The target was SsgB, a sporulation-specific cell division protein from Streptomycetaceae. Its site was built mostly of strands, with hydrophobic side chains bordered by basic residues and acidic loops. The binder was an antibody Fv, numbered sequentially along each chain. All structures and outcomes here were predicted by a model, and none was measured.

Target sequence: MPGRHPMHDQGPAGGADSTALPLEAQLFVGEGQFIDLPVRFAYRREAPFAVLLEFPGPNEGAGAWEFSRDLLWEGLHEPAGLGDVRIWPPCHCRGRRQLRIMLVGNEGTALLDLPAKPLRDWLRDRSFALVPRGTESGLIDWDAELGRLVGDR

Starting Fv: VH: QVQLVQSGPEVKKPGASVKVSCKASGYTFTDYTISWVRQAPGQGLEWLGWINPNSGETNYAQKFQGRVTMTTDTSTSTASMELRSLRSDDTAVYYCARQWQVIIGEDLPTDDGPLDPWGQGTLVTVSS VL: DIQMTQSPVSLSASVGDRVTITCRASQSIDIFVNWYQQKPGRAPKLLIYYNSNLQTGGPSRFSGRGSETEFSLTISSLQPEDFATYYCQQVYSSPTTFGQGTKLEIK

Modelled complex:
Amino acid sequence: MPGRHPMHDQGPAGGADSTALPLEAQLFVGEGQFIDLPVRFAYRREAPFAVLLEFPGPNEGAGAWEFSRDLLWEGLHEPAGLGDVRIWPPCHCRGRRQLRIMLVGNEGTALLDLPAKPLRDWLRDRSFALVPRGTESGLIDWDAELGRLVGDR
Amino acid sequence: QVQLVQSGPEVKKPGASVKVSCKASGYTFTDYTISWVRQAPGQGLEWLGWINPNSGETNYAQKFQGRVTMTTDTSTSTASMELRSLRSDDTAVYYCARQWQVIIGEDLPTDDGPLDPWGQGTLVTVSS
Amino acid sequence: DIQMTQSPVSLSASVGDRVTITCRASQSIDIFVNWYQQKPGRAPKLLIYYNSNLQTGGPSRFSGRGSETEFSLTISSLQPEDFATYYCQQVYSSPTTFGQGTKLEIK
């Protein structure tokens, strides 16, 4: 059975399958105002191409937003985004040192400003250490995926 | 299909009032704020205010404060705008439009979003 | 109130041209500008929201750029259906305000 985590990890590797980062975001609420909002980024070996953005506490009903890890990494350096998640890097020209994420729902949005450095460090030091960029497909059971796509059997 | 369908054209004399209605369909009416915008012939767009159908809260542009009343009837999914003490320079097409909402932060005001879709418009002509 | 000033007021262009319409805010509004397209006799239609985000189903030849006080709408290769009046709108603070419009006409 192929493992989704390092078989020889010797540390307190109870977290070897996942990693998470709580952050304080700022949500735009109109009238030129932002409010503080706790969020949580999560990454799991079982879904190696994706990160989760979660809203703990009273905003738990907003759900979890799953999107590309590569999109998040690209968004830390240049504007990036497809469909429901759009990301802009910090911009000194606007005086904004934060990463900006827009979540696009059915005729509604959420605009979040987040600390860029902790998020970049978490991706580089925790998420990429768990599954390096470019190795994600090695964790996919391609026989099962190809069987589903081609319909043989 | 999300749709806003407005009442027909009105002709009024100065000093009268007009009530324009806007019936929504294809979405949950109470989830979205309705804005009203007008356009005088050959002119640009001017915002009159909004109403939140869930709370009944309104916000009127200062220019129309005291002359405009916005209401909703959730049983018919209908927003209405009444403009009183009409003047000839109130001649315009009046639009209702649905405002996007903030999708996080339950119970936060949803004041300032894009407008989509718009009703077809209602021409109100004020002439003596 | 935040004033939105569009330029040019009108513009003549040919099919296939690249055109740019600009909008200046009287104070910083971050990215909180929308663009609407209005054809004669029709309601405005949302084209771009929050500076750079193309509305679902909108043609990819439309793009928005800018920040703070200076914003632009660009059509990369003008098509016959693009001849219309375009409005910017700030949604940073109440009251929301529109630019005076830019009429794009066929040459």

Each round altered the parent sequence, meaning the best design so far. Binder residues carry the label VH or VL, and unlabelled residues belong to the target.

## Round 1: VH Y32H

VH Y32, in CDR-H1, lay against E107 and hydrogen-bonded to the backbone of N106. With histidine there, the design was more likely to bind, by the model, and became the parent sequence. The smaller ring stayed against E107 and now hydrogen-bonded to it, while VH Q101 gained a backbone bond to the same residue. These bonds may have outweighed the lost N106 bond and the packing that VH R98 and VH W100 gave up at E107.

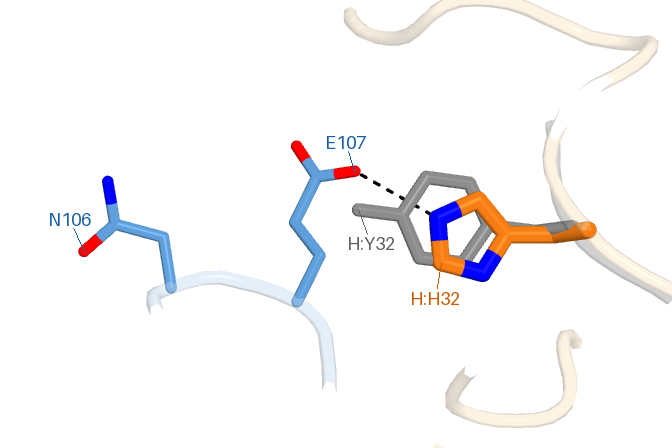
VH Y32H beside N106 and E107, with the old side chain gray, the new one orange and target residues blue. The close-ups each come from a single predicted structure, whose polar contacts are dashed; the discussion ignores those that don't recur across predictions.

## Round 2: VL Y49K

The framework residue VL Y49 hydrogen-bonded to R86 and rested on M102. Lysine scored far below the parent sequence, and the model could not place the complex reliably. A positive charge beside R86, with no ring to cover M102, was a plausible cause.

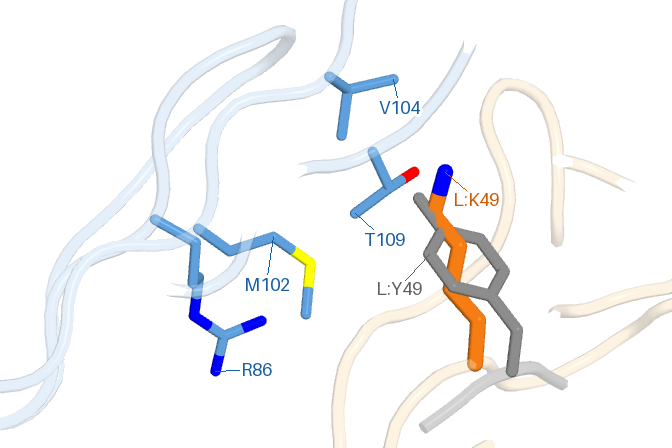
VL Y49K with R86, M102, V104 and T109.

## Round 3: VL F32L

In CDR-L1, VL F32 nestled against F28, F34 and L111. The leucine variant was less likely to bind, by the model. It reached only F28, and VL Y49 lost its bond to R86. Leucine was probably too small to span this hydrophobic patch.

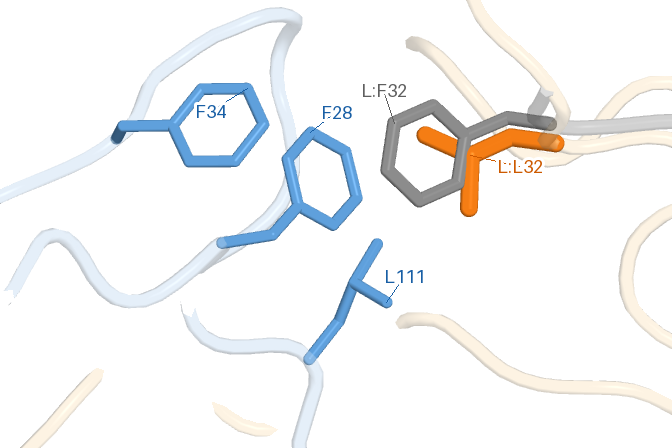
VL F32L with F28, F34 and L111.

## Round 4: VL D30P

VL D30, in the same loop, formed a salt bridge with R100. Proline scored far below the parent sequence and left the binding arrangement uncertain. It removed the charge and restricted the backbone, and either could have been responsible.

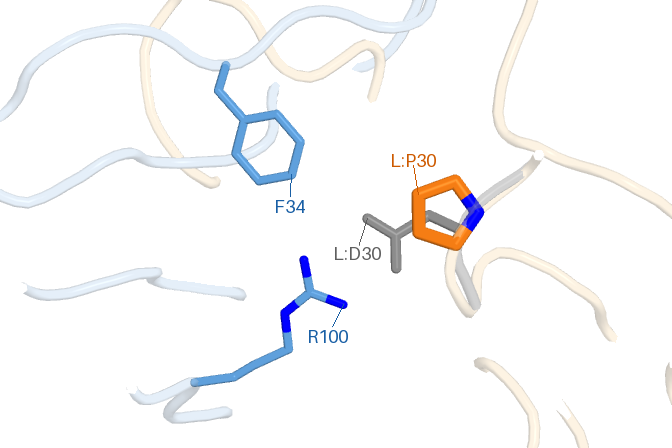
VL D30P, laid onto the earlier design's pose, with F34 and R100.

## Round 5: VL F32Y

This substitution added a hydroxyl to the ring that touched F28, F34 and L111. By the model, the variant was far less likely to bind, and no dependable complex emerged. Taken with leucine, this suggested a snug, nonpolar spot that needed the ring but could not accommodate a polar tip.

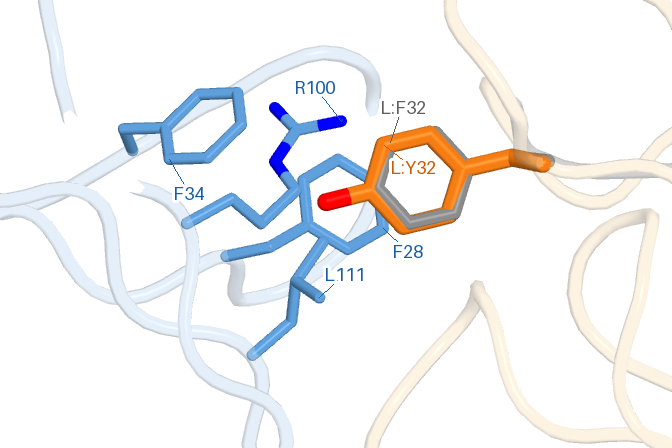
VL F32Y, laid onto the earlier design's pose, with F28, F34, R100 and L111.

## Round 6: VH Q101K

VH Q101, in CDR-H3, paired its backbone with those of E107 and T109. Lysine scored above the parent sequence and was carried forward alongside VH Y32H. Both backbone bonds survived, and the new residue also leaned on E107. A positive charge near that glutamate may have helped, although no salt bridge appeared.

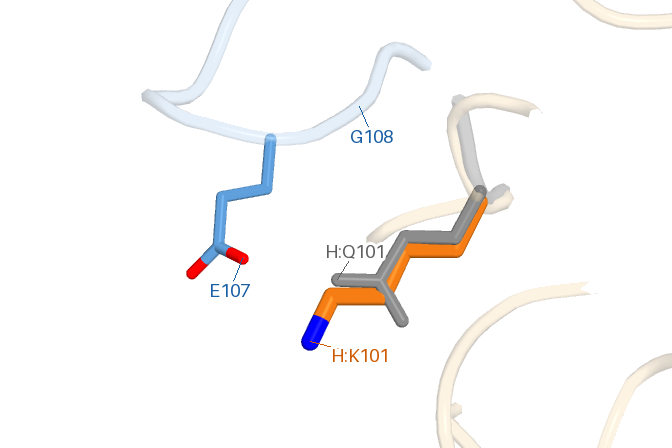
VH Q101K with E107 and G108.

## Round 7: VH I103V

VH I103 sat among W65, L103, G108, T109 and A110, with a backbone bond to T109. Valine scored about level with the parent sequence and was not adopted. It lost L103 and A110 but kept the rest, while VH D112 moved from near E31 to contact F28 and the G30 backbone. That shift may have offset the thinner packing.

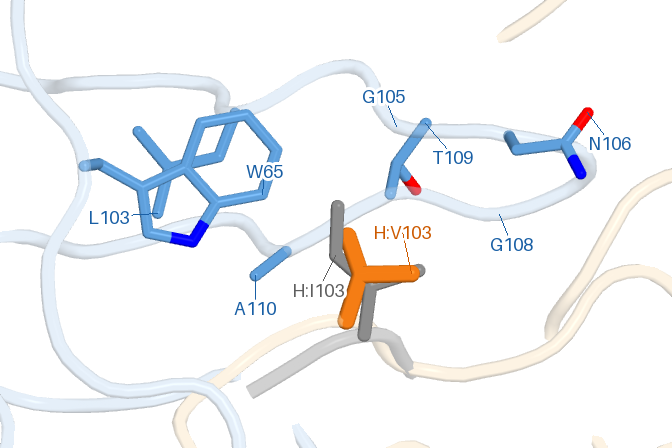
VH I103V among W65, L103, G108, T109 and A110.

## Round 8: VL N53T

In CDR-L2, VL N53 hydrogen-bonded to R86 and touched M102. Threonine left the design about as likely to bind, by the model, so asparagine stayed. The new residue packed against both partners without the hydrogen bond, and VL Y49 picked up contact with M102. Packing could apparently stand in for that bond.

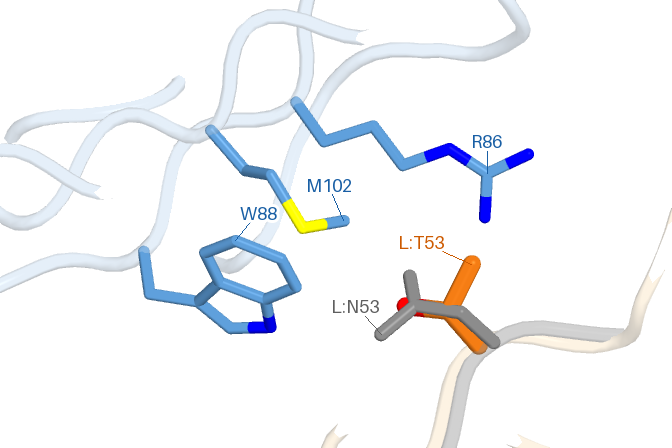
VL N53T with R86, W88 and M102.

## Round 9: VL F32L

Leucine was tried again in the updated parent sequence, where VL F32 touched F28 and L111. Once more it scored below phenylalanine. Only the F28 contact remained, supporting the idea that this position needed the reach of the ring.

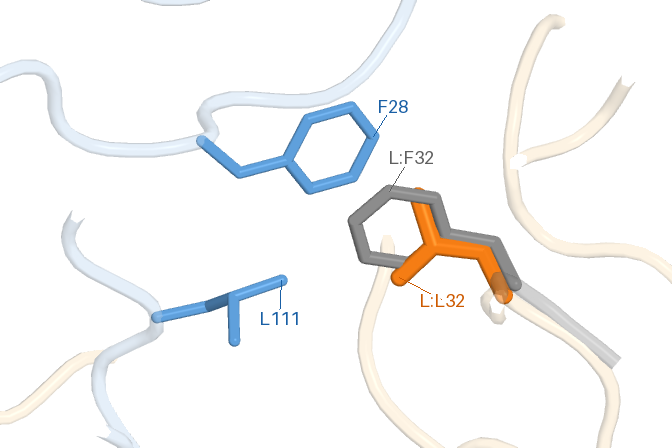
VL F32L with F28 and L111.

## Round 10: VH K101R

VH K101 lay against E107 and made backbone bonds to E107 and T109. Arginine scored roughly even with it and was not kept. The backbone bonds persisted, the packing on E107 disappeared, and VL S67 gained a hydrogen bond to R94. The charge the two side chains shared probably mattered more than their shape.

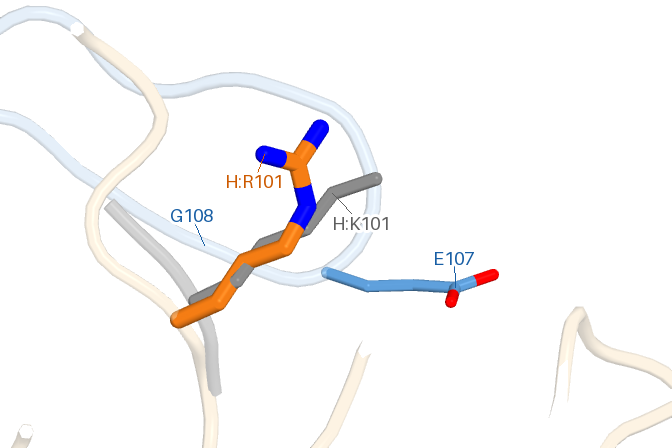
VH K101R with E107 and G108.

## Round 11: VH V102Q

VH V102, in CDR-H3, touched only L27. Glutamine made the design more likely to bind, by the model, and joined VH Y32H + Q101K in the parent sequence. It kept the L27 contact and added a hydrogen bond to the backbone of F28, while VL Y49 regained M102. The likely advantage was a longer side chain whose amide could reach a strand backbone, a bond that valine's side chain cannot make.

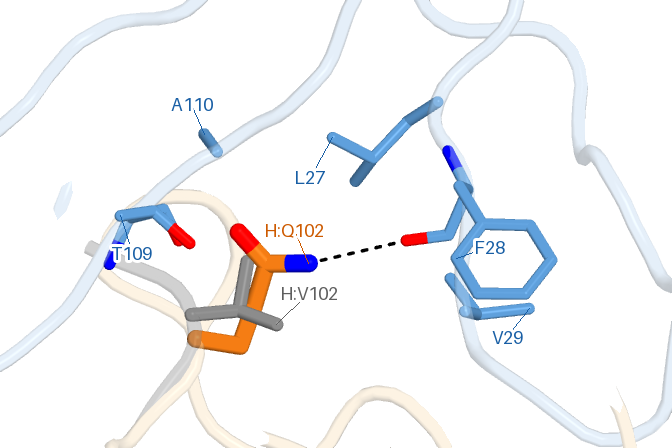
VH V102Q with L27, F28, V29, T109 and A110.

## Round 12: VL Y50L

VL Y50, in CDR-L2, rested on M102. The leucine variant scored far below the parent sequence, with no trustworthy placement on the target. Methionine often packs well against aromatic rings, which leucine may have failed to mimic, but that contact alone hardly explained so large a drop.

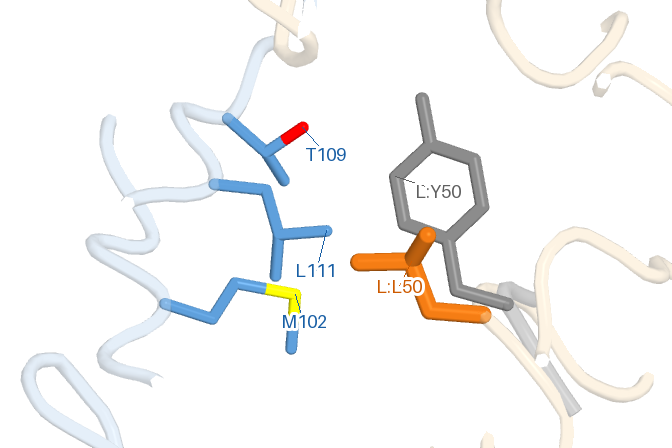
VL Y50L, laid onto the earlier design's pose, with M102, T109 and L111.

## Round 13: VH D111G

VH D111, in CDR-H3, held its negative charge close to E31. With glycine, the design was neither clearly more nor less likely to bind, by the model, and the aspartate remained. Glycine made no consistent target contact, though VL S94 gained a hydrogen bond to E31. Perhaps the repulsion was mild, or a looser loop cancelled the relief.

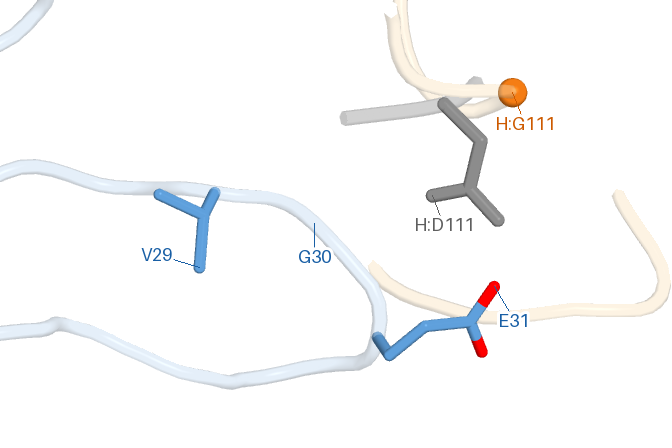
VH D111G with V29, G30 and E31.

## Round 14: VH K101R

Arginine was tried again, now beside VH Q102, where VH K101 made just its backbone bonds to E107 and T109. It scored on a par with the parent sequence, which kept lysine. Arginine preserved those bonds and added one to the N106 backbone, but VH H32 lost its bond to E107. The exchange may simply have balanced out.

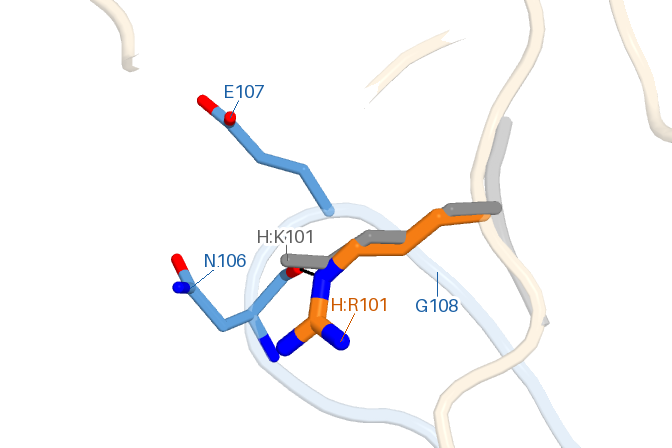
VH K101R with N106, E107 and G108.

## Round 15: VL Y49R

VL Y49 was hydrogen-bonded to R86 and in contact with M102. The arginine variant was less likely to bind, by the model, and was set aside. It only grazed V104, and VL N53 lost M102, although VH W100 reached V104 and VL Y50 bonded to T109. As with lysine, trading the ring for a positive charge seemed a poor match for R86 and M102.

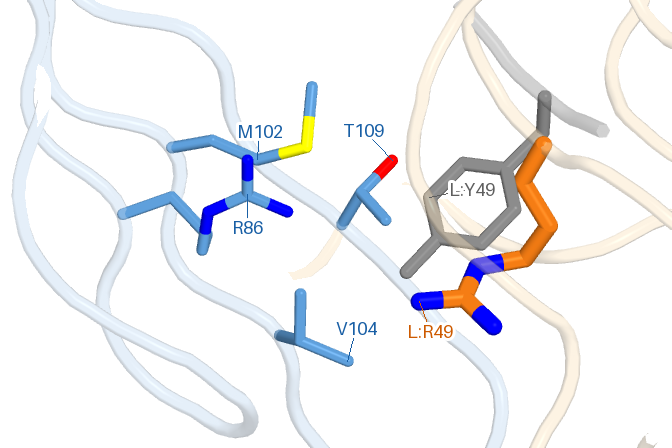
VL Y49R with R86, M102, V104 and T109.

## What the predictions favored

The best design carried VH Y32H + Q101K + V102Q. It scored far above the starting Fv, with a confidently predicted interface.

Final Fv: VH: QVQLVQSGPEVKKPGASVKVSCKASGYTFTDHTISWVRQAPGQGLEWLGWINPNSGETNYAQKFQGRVTMTTDTSTSTASMELRSLRSDDTAVYYCARQWKQIIGEDLPTDDGPLDPWGQGTLVTVSS VL: DIQMTQSPVSLSASVGDRVTITCRASQSIDIFVNWYQQKPGRAPKLLIYYNSNLQTGGPSRFSGRGSETEFSLTISSLQPEDFATYYCQQVYSSPTTFGQGTKLEIK

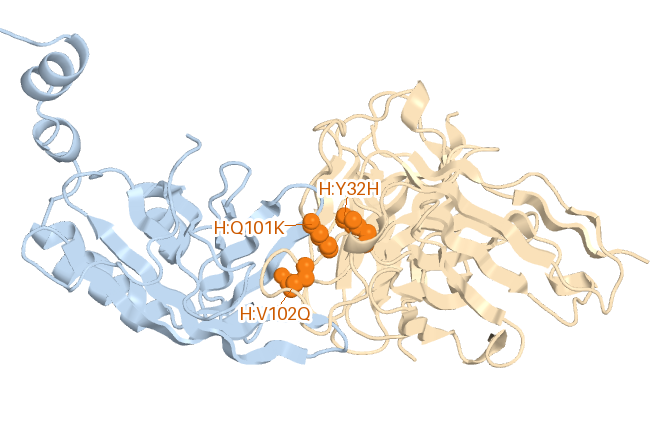
The final complex, with the target pale blue, the binder pale orange and the side chains that differ from the start as orange spheres.

Around E107, the predictions favored histidine at VH 32 and lysine or arginine at VH 101, next to the untested salt bridge from VH R98. CDR-H3 paired its backbone with E107 and T109, and did better with glutamine at VH 102 reaching the F28 backbone. Either isoleucine or valine served at VH 103, against W65.

On VL, they favored phenylalanine at 32 against F28, F34 and L111, tyrosines at 49 and 50 over M102, and aspartate at 30 facing R100. VL 53 tolerated threonine, and VH 111 tolerated glycine. The changes to avoid were a positive charge at VL 49 beside R86, proline at VL 30, leucine at VL 50, and either leucine or tyrosine at VL 32.